Student: The binding site on protein amnionless from Onchocercidae includes a cysteine in a short strand near the end of the chain. The target sequence is MSNNIKVETISEVYFKQSPSLGFYNGSNWLVSKDGILWRPALHVLQVPSSQDTAIIPSDSGARILLEDFVTIGALILAGQAINNDTFNGLLLRSIEGQFQFDLAPKLKYVRSIDGINYQWHNFKNTVTITGETMEKYTVGQLNSNLEAEKLALICSYRQCQSTTASKCSRTFRPIGHCCEICGNIENQID

The starting minibinder is MIRVRIEMDEKSFEYVVEVFREYFGDGEVGWEDDALVVESDDETEAQLFASFIKSAATEYEERQ

The predicted pose of the binder on its target:
């Protein structure tokens, strides 16, 4: 009976990463009011806001780019509700969290010490989870992503169609919409 | 009162009305001259309605 040393040949294993999916890219989201009917997200409503629950199923394949500070009502990550302390204090500081959540330069800052640049993460407020989720939006309630910088970011992912408006009687661009549309808004008492 | 008017075809209107009421609750939604019409007391709300209505109409048209 011979004693053989078992040689394990280990191939080079490259960690395959999906490209980062922008948090503010509305095409990466589906929207539901009841958790049953899901539909593509729409312009200013495309992206989770301060009263929405953001659901990121299974963390095995989704890598999220955080292009800016995020404010949402709740976060469910792989079936678990995540609070501010867990996300900002633990998850983003972990190796796994930094693989799953890519941070844009805006969320990092640079300090020069003796002519050497150091990059730091702003972990404290990268994501704000308000805990203010609603089953139904109140009429007139505004999407927190209507802020000009957020809207510009959301719209940077959107390519508007030609401005050829020959088939429209009137055109305008509503607040929260990236493109001109056919219609108008009028005060009834001018 | 602020009137919002968004041009669309009648089939899109039927879909958009259903989605609008689901999202914003029951309200008066009208149909005039090939356009969906809603009213609001608030200018910012009116702008959001316009954006939502057009986006829902676009979603419907893309599914055709």
């Amino acid at each position: 009976m011979s004693n053989n040393i078992k040689v394990e040949t280990i191939s080079e294993v490259y960690f395959k990463q999906s490209p980062s999916l922008g948090f503010y890219n509305g095409s990466n989201w589906l929207v539901s009011k009841d958790g049953i009917l899901w539909r593509p997200a729409l312009h200013v409503l495309q992206v989770p806001s301060s009263q929405d629950t953001a659901i990121i199923p299974s963390d095995s394949g989704a890598r999220i780019l955080l292009e800016d500070f995020v404010t949402i009502g709740a976060l469910i990550l792989a079936g678990q509700a995540i609070n501010n302390d867990t996300f900002n204090g633990l998850l983003l500081r972990s190796i796994e969290g930094q693989f799953q959540f890519d941070l844009a330069p805006k969320l990092k800052y640079v300090r020069s010490i003796d002519g050497i640049n150091y990059q730091w993460h702003n972990f404290k407020n990268t994501v704000t989870i308000t805990g203010e989720t609603m089953e139904k939006y109140t009429v007139g309630q505004l999407n927190s992503n209507l802020e000009a910088e957020k809207l510009a970011l959301i719209c940077s992912y959107r390519q508007c169609q030609s401005t050829t408006a020959s088939k429209c009687s009137r055109t305008f661009r509503p607040i929260g919409h990236c493109c001109e549309i056919c219609g108008n808004i009028e005060n009834q008492i001018d | 009162m602020i009137r919002v008017r968004i041009e669309m075809d009648e089939k899109s209107f039927e879909y958009v009305v259903e989605v609008f009421r689901e999202y914003f609750g029951d309200g008066e939604v009208g149909w005039e001259d090939d356009a969906l019409v809603v009213e609001s007391d608030d200018e910012t709300e009116a702008q959001l309605f316009a954006s939502f209505i057009k986006s829902a109409a676009t979603e419907y048209e893309e599914r055709q």

How does it meet that cysteine?

Tutor: The binder's first strand pairs with the target strand running from Cys182. Its second helix lies across the target's Phe172 to His177 loop, and its first helix reaches the target's Lys33 and Arg39. All structures and binding effects here come from prediction rather than measurement.

Student: What happens with arginine in place of Ile2 on the binder's first strand, and isoleucine in place of Leu48 on its second helix?

Tutor: This variant is expected to be a stronger binder and becomes the current lead. Ile2 only grazes the target, whereas the longer Arg2 packs against target Ile185 and Asn187 and hydrogen-bonds to the latter. Position 48 stays peripheral, so arginine is the likelier contributor, though neither mutation is isolated.

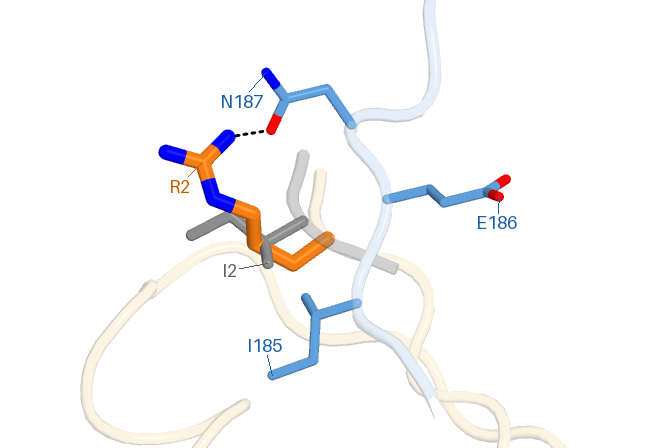
Arginine in place of Ile2 beside target Ile185, Glu186 and Asn187, with the old side chain gray, the new orange and target residues blue. In every panel, a dashed line is a polar contact in that particular model; some don't hold up in repeat predictions, and the text doesn't count them.

Student: And glutamine in place of Glu22 on the first helix, with histidine in place of Arg63 on the second?

Tutor: Predicted binding is about the same, so the current lead stays. Neutral Gln22 loses the salt bridge to target Arg39 and a backbone hydrogen bond to Lys33, while His63 settles against target Pro40. Loss and gain may cancel.

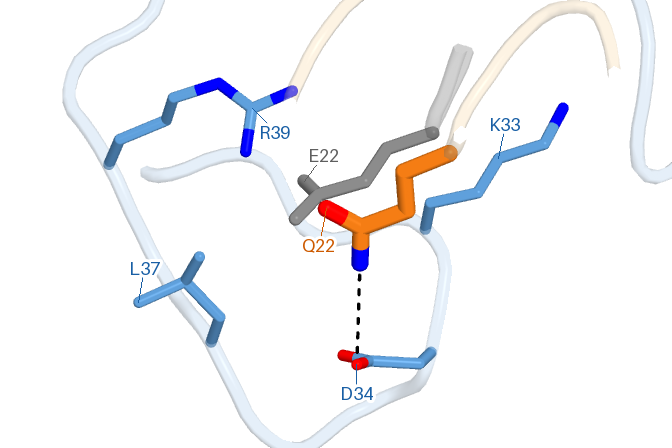
Glutamine in place of Glu22, with target Lys33, Asp34, Leu37 and Arg39.

Student: What about lysine in place of Arg3, glutamate in place of Arg5, leucine in place of Ile6 and proline in place of Ser51?

Tutor: A much weaker binder is expected, with no reliable placement on the target. The first three positions lie on the pairing strand. Ser51 hydrogen-bonds to target Gly176 and His177, and proline could both remove those bonds and distort the second helix.

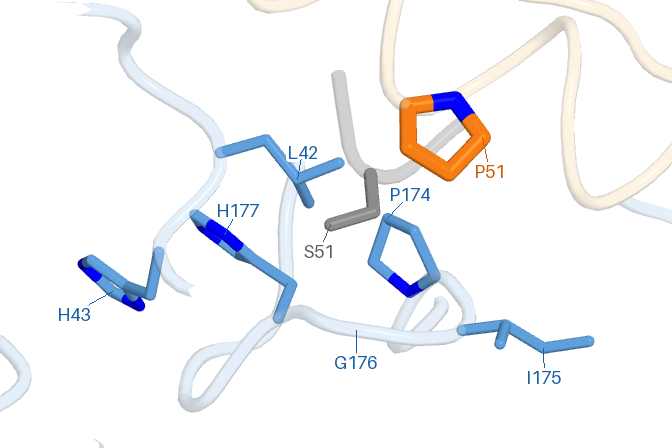
Proline in place of Ser51, with target Leu42, His43 and Pro174 through His177.

Student: Suppose we take lysine in place of Arg5, methionine in place of Gln47, leucine in place of Lys54 and alanine in place of Ser55?

Tutor: That is expected to bind far more weakly. Position 5 loses its backbone pairing with target Asn184. On the second helix, Met47 and Ala55 cannot reproduce the hydrogen bonds to the backbone of target Ile175 and Leu42, and Leu54 loses contact with His177. Greasier side chains seem a poor trade here.

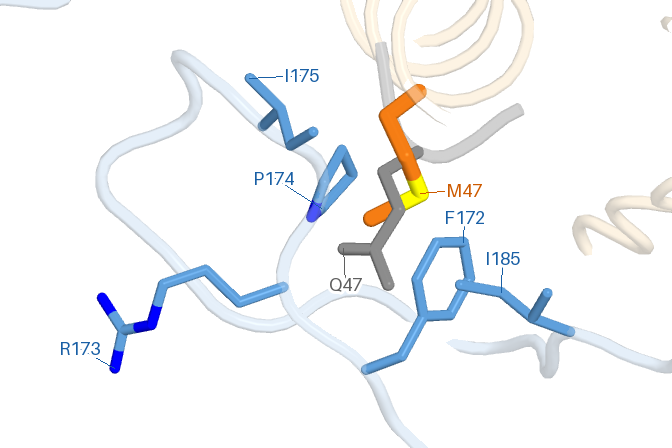
Methionine in place of Gln47, with target Phe172 through Ile175 and Ile185.

Student: How about valine in place of Arg5 and tryptophan in place of Tyr23?

Tutor: This pair is expected to make a stronger binder, and both mutations are carried forward. On the first helix, Tyr23 only brushes the target, but the larger tryptophan ring packs against target Val31, Ser32 and Lys33. Valine, which suits strands, keeps the pairing with target Asn184, and the binder's Arg3 gains a salt bridge to Glu186.

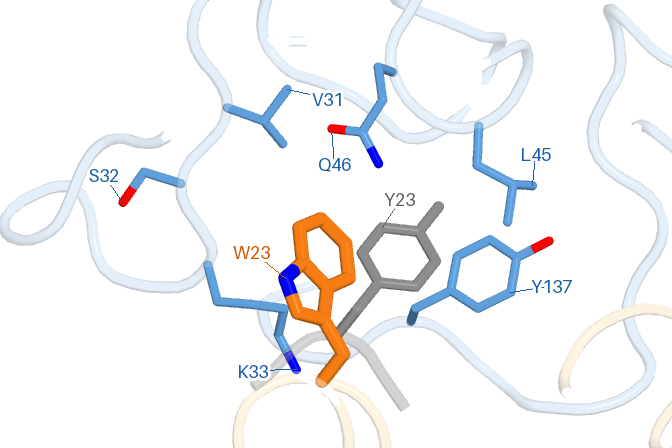
Tryptophan in place of Tyr23, with target Val31, Ser32, Lys33 and Tyr137.

Student: Then histidine in place of Arg3 and isoleucine in place of Glu22?

Tutor: Expect a much weaker binder. His3 keeps the strand pairing and hydrogen-bonds to target Gln188, but loses the salt bridge to Glu186. Ile22 packs on target Lys33 and loses the bridge to Arg39. Giving up both charge pairs plausibly outweighs the new contacts.

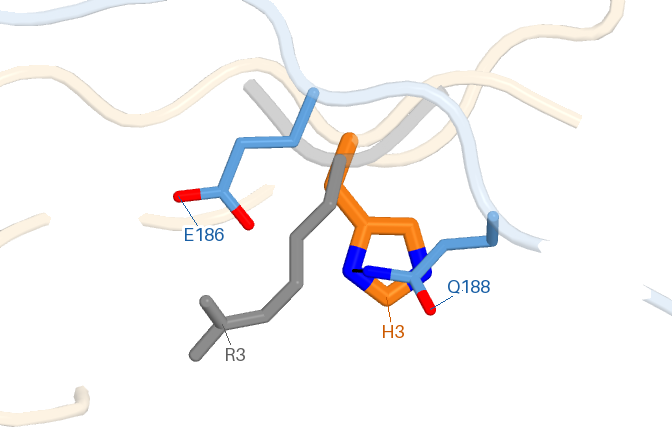
Histidine in place of Arg3, with target Glu186 and Gln188.

Student: What of alanine in place of Val4, aspartate in place of Glu7, isoleucine in place of Phe24 and asparagine in place of Phe49?

Tutor: The variant is expected to be far weaker, and its position is uncertain. In the current lead, Glu7 hydrogen-bonds to target Ser169 and Phe24 rests on Val139. Val4 and Phe49 have little or no target contact, so shrinking them may damage the binder's own core.

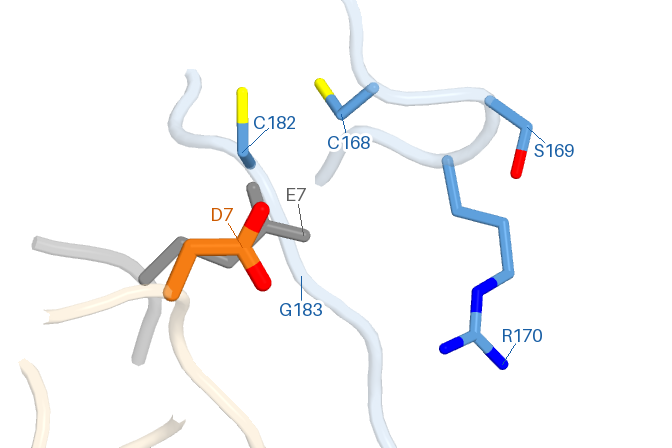
Aspartate in place of Glu7, with target Cys168, Ser169, Arg170, Cys182 and Gly183.

Student: And asparagine in place of Glu22, leucine in place of Phe24, phenylalanine in place of Gly25 and serine in place of Glu43?

Tutor: Much weaker binding is predicted. Asn22 loses the bridge to target Arg39, Leu24 slips off Val139, and the binder's Trp23 loses Val31. Phe25, in the following loop, takes up Val139, apparently without compensating. Position 43 makes no lasting contact either way.

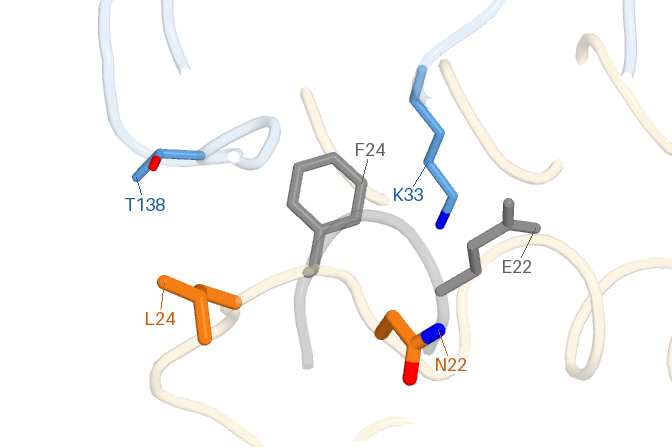
Asparagine in place of Glu22 and leucine in place of Phe24, near target Lys33 and Thr138, with the old binder overlaid on the new pose.

Student: What comes of aspartate in place of Glu7, phenylalanine in place of Tyr15, serine in place of Ala50 and arginine in place of Ser51?

Tutor: This is expected to be a stronger binder and becomes the current lead. Arg51 trades serine's bonds to target His43 and His177 for packing on Leu45 and a hydrogen bond to the Ile175 backbone, which its length may permit. Ser50 still fits against target Phe172 and Pro174, Asp7 loses Ser169 but keeps Cys182, and Phe15 stays peripheral. The binder's Glu59 also gains a salt bridge to target Arg39. No single mutation can take the credit.

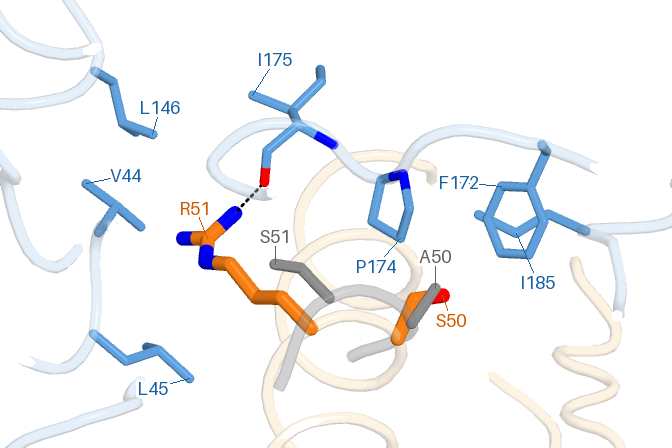
Arginine in place of Ser51 and serine in place of Ala50, with target Leu45, Phe172, Pro174 and Ile175.

Student: What about glutamine in place of Glu22, now with leucine in place of Glu39 on the binder's third strand?

Tutor: The expectation is a far weaker binder. Gln22 again gives up the bonds to target Arg39 and Lys33, while position 39 only skims Gln188 before and after. Gln22 is tolerated in the earlier pairing, so Leu39 or the changed background may matter.

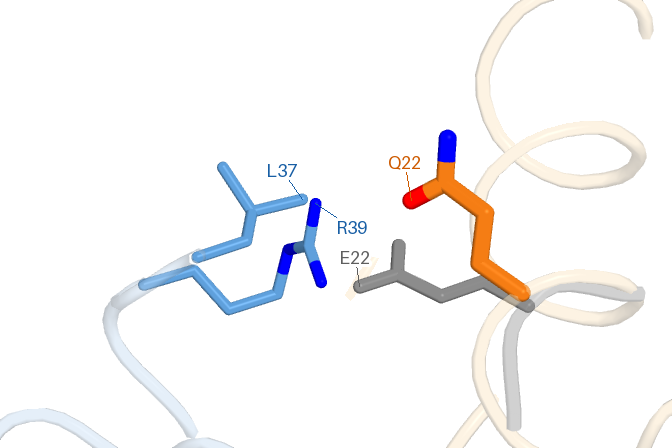
Glutamine in place of Glu22, with target Leu37 and Arg39.

Student: And aspartate in place of Glu39 with tyrosine in place of Glu59?

Tutor: This is expected to bind much more weakly, with no trustworthy pose. Glu59, late in the second helix, packs on target Arg39 and Pro40 and balances the arginine's charge, which tyrosine cannot do. The contacts say little about Asp39.

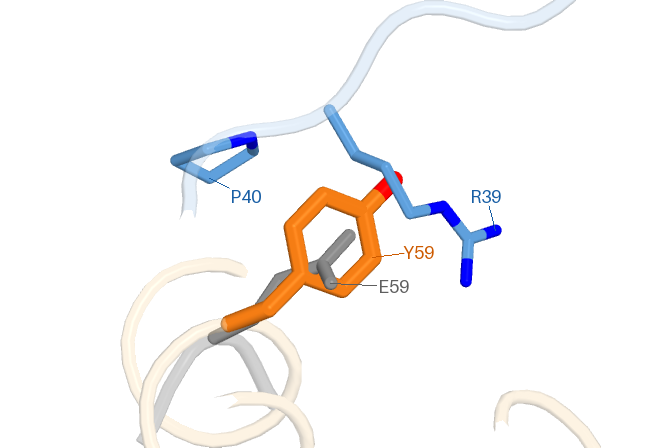
Tyrosine in place of Glu59, near target Arg39 and Pro40, with the variant overlaid on the earlier pose.

Student: How does glutamate in place of Trp23 fare, with leucine in place of Phe24?

Tutor: It is expected to be a much weaker binder, without a dependable pose. Both aromatic rings pack on target Tyr137 in the current lead, and Trp23 also covers Val31 through Lys33. Smaller side chains, one charged, probably cannot fill that surface.

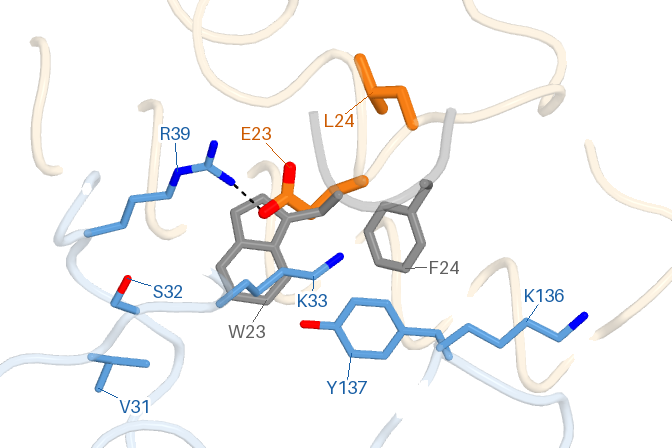
Glutamate in place of Trp23 and leucine in place of Phe24, with target Val31 through Lys33 and Tyr137.

Student: Consider leucine in place of Arg2, threonine in place of Val4, lysine in place of Gln47 and arginine in place of Glu59.

Tutor: Predicted binding is far weaker, and no convincing complex forms. Leucine cannot make Arg2's hydrogen bond to target Asn187, lysine may disturb Gln47's fit against Ile175, and Arg59 would face the like-charged target Arg39.

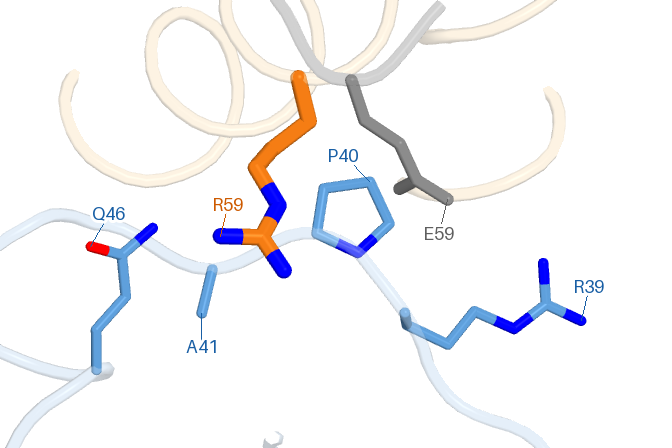
Arginine in place of Glu59, with target Arg39, Pro40, Ala41 and Gln46.

Student: Along the second helix, what about leucine in place of Glu43, valine in place of Gln47, glutamine in place of Lys54 and glutamine in place of Glu59?

Tutor: A much weaker binder is expected, again with uncertain placement. Valine lacks the amide that bonds to the backbone of target Ile175, and Gln59 lacks the charge for Arg39. Lys54's packing on target His177 and Ile181 may suffer too.

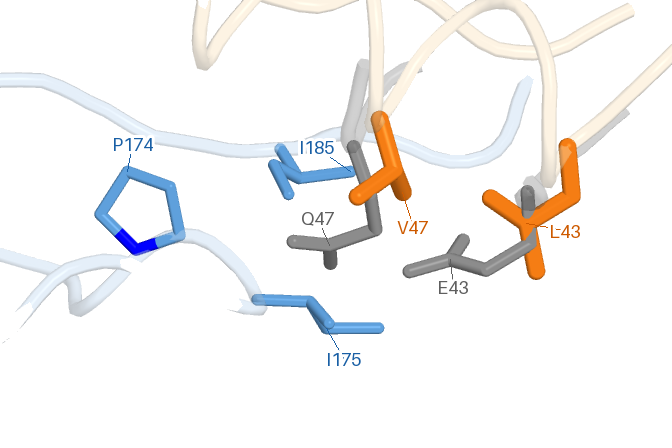
Valine in place of Gln47 and leucine in place of Glu43, with target Pro174, Ile175 and Ile185.

Student: And isoleucine in place of Arg2, tyrosine in place of Asp7, glutamate in place of Trp23 and alanine in place of Ser50?

Tutor: This variant is expected to be far weaker. Glu23 forms a salt bridge with target Lys33 but abandons Val31, Ser32 and Tyr137, and Ile2 loses its hold on Ile185 and Asn187. Tyr7 and Ala50 preserve the existing contacts, so the other mutations are likelier causes.

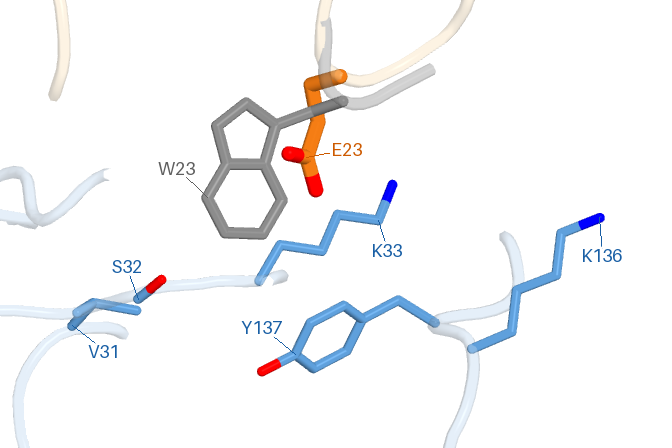
Glutamate in place of Trp23, with target Val31 through Lys33, Lys136 and Tyr137.

Student: What about valine in place of Arg2 and serine in place of Arg51?

Tutor: Expect a much weaker binder. Val2 still packs on target Ile185 and Asn187 but loses the hydrogen bond. Ser51 returns to target His177, giving up Leu45 and the Ile175 backbone. Either loss could contribute.

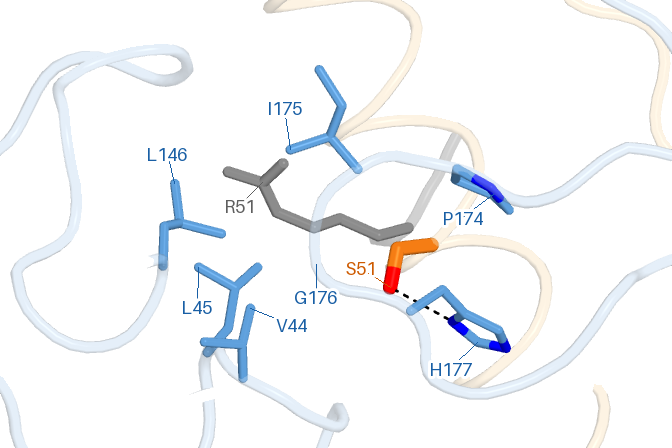
Serine in place of Arg51, with target Leu45 and Pro174 through His177.

Student: And proline in place of Asp7 with tyrosine in place of Glu45?

Tutor: The prediction is far weaker binding, with no settled pose. Proline lacks a backbone amide hydrogen, so it probably disrupts pairing with target Cys182. Tyrosine also adds bulk where the binder's Glu45 meets target Val139.

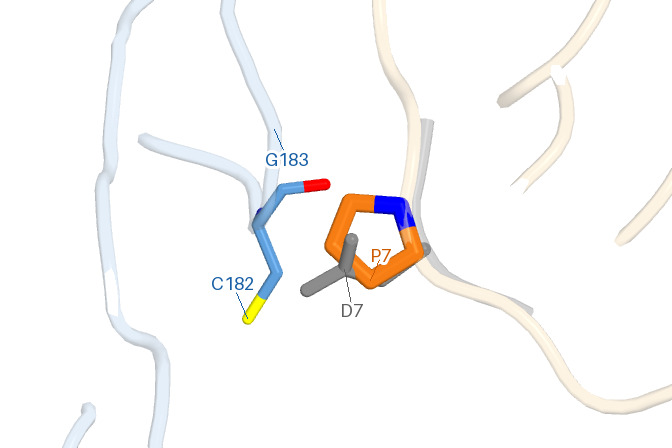
Proline in place of Asp7, near target Cys182 and Gly183, with the variant overlaid on the earlier pose.

Student: What about isoleucine in place of Val4 with serine in place of Arg51?

Tutor: That is expected to be a much weaker binder, although Ile4 gains packing on target Ile185 and Ser51 hydrogen-bonds to His43, Gly176 and His177. The arginine's contacts with target Leu45 and Ile175 disappear, as in the other return to serine, suggesting that they matter without proving it.

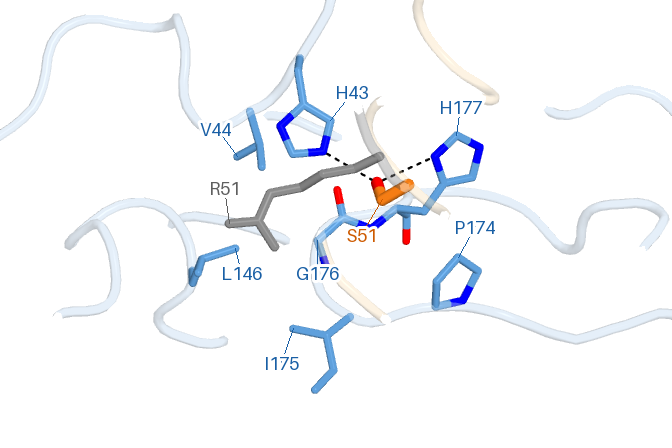
Serine in place of Arg51, with target His43 and Pro174 through His177.

Student: Which design is best overall?

Tutor: The current lead, carrying Arg2, Val5, Asp7, Phe15, Trp23, Ile48, Ser50 and Arg51. It has a confidently predicted interface and is expected to be a far stronger binder than the start. Its sequence is MRRVVIDMDEKSFEFVVEVFREWFGDGEVGWEDDALVVESDDETEAQIFSRFIKSAATEYEERQ

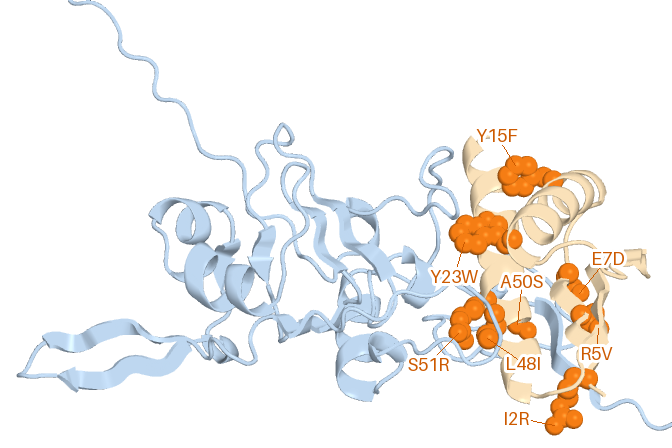
The final complex, target pale blue and binder pale orange, with side chains that differ from the start as orange spheres.

Student: So what does this target want?

Tutor: The predictions favor an unbroken binder strand paired along target Cys182 to Gln188, with arginines at binder positions 2 and 3 reaching Asn187 and Glu186. They favor aromatic rings at 23 and 24 against target Tyr137, tryptophan also covering Val31 through Lys33. On the second helix, they favor Gln47 and Arg51 bonding to the target's Ile175 backbone, and a small residue at 50 against Phe172 and Pro174. Glutamates at 59 and, less certainly, 22 complement target Arg39.

They disfavor proline in the pairing strand or second helix, shrinking the aromatic residues, and replacing charge partners or hydrogen-bonding side chains with nonpolar ones. Since every variant combines mutations, each preference remains an inference.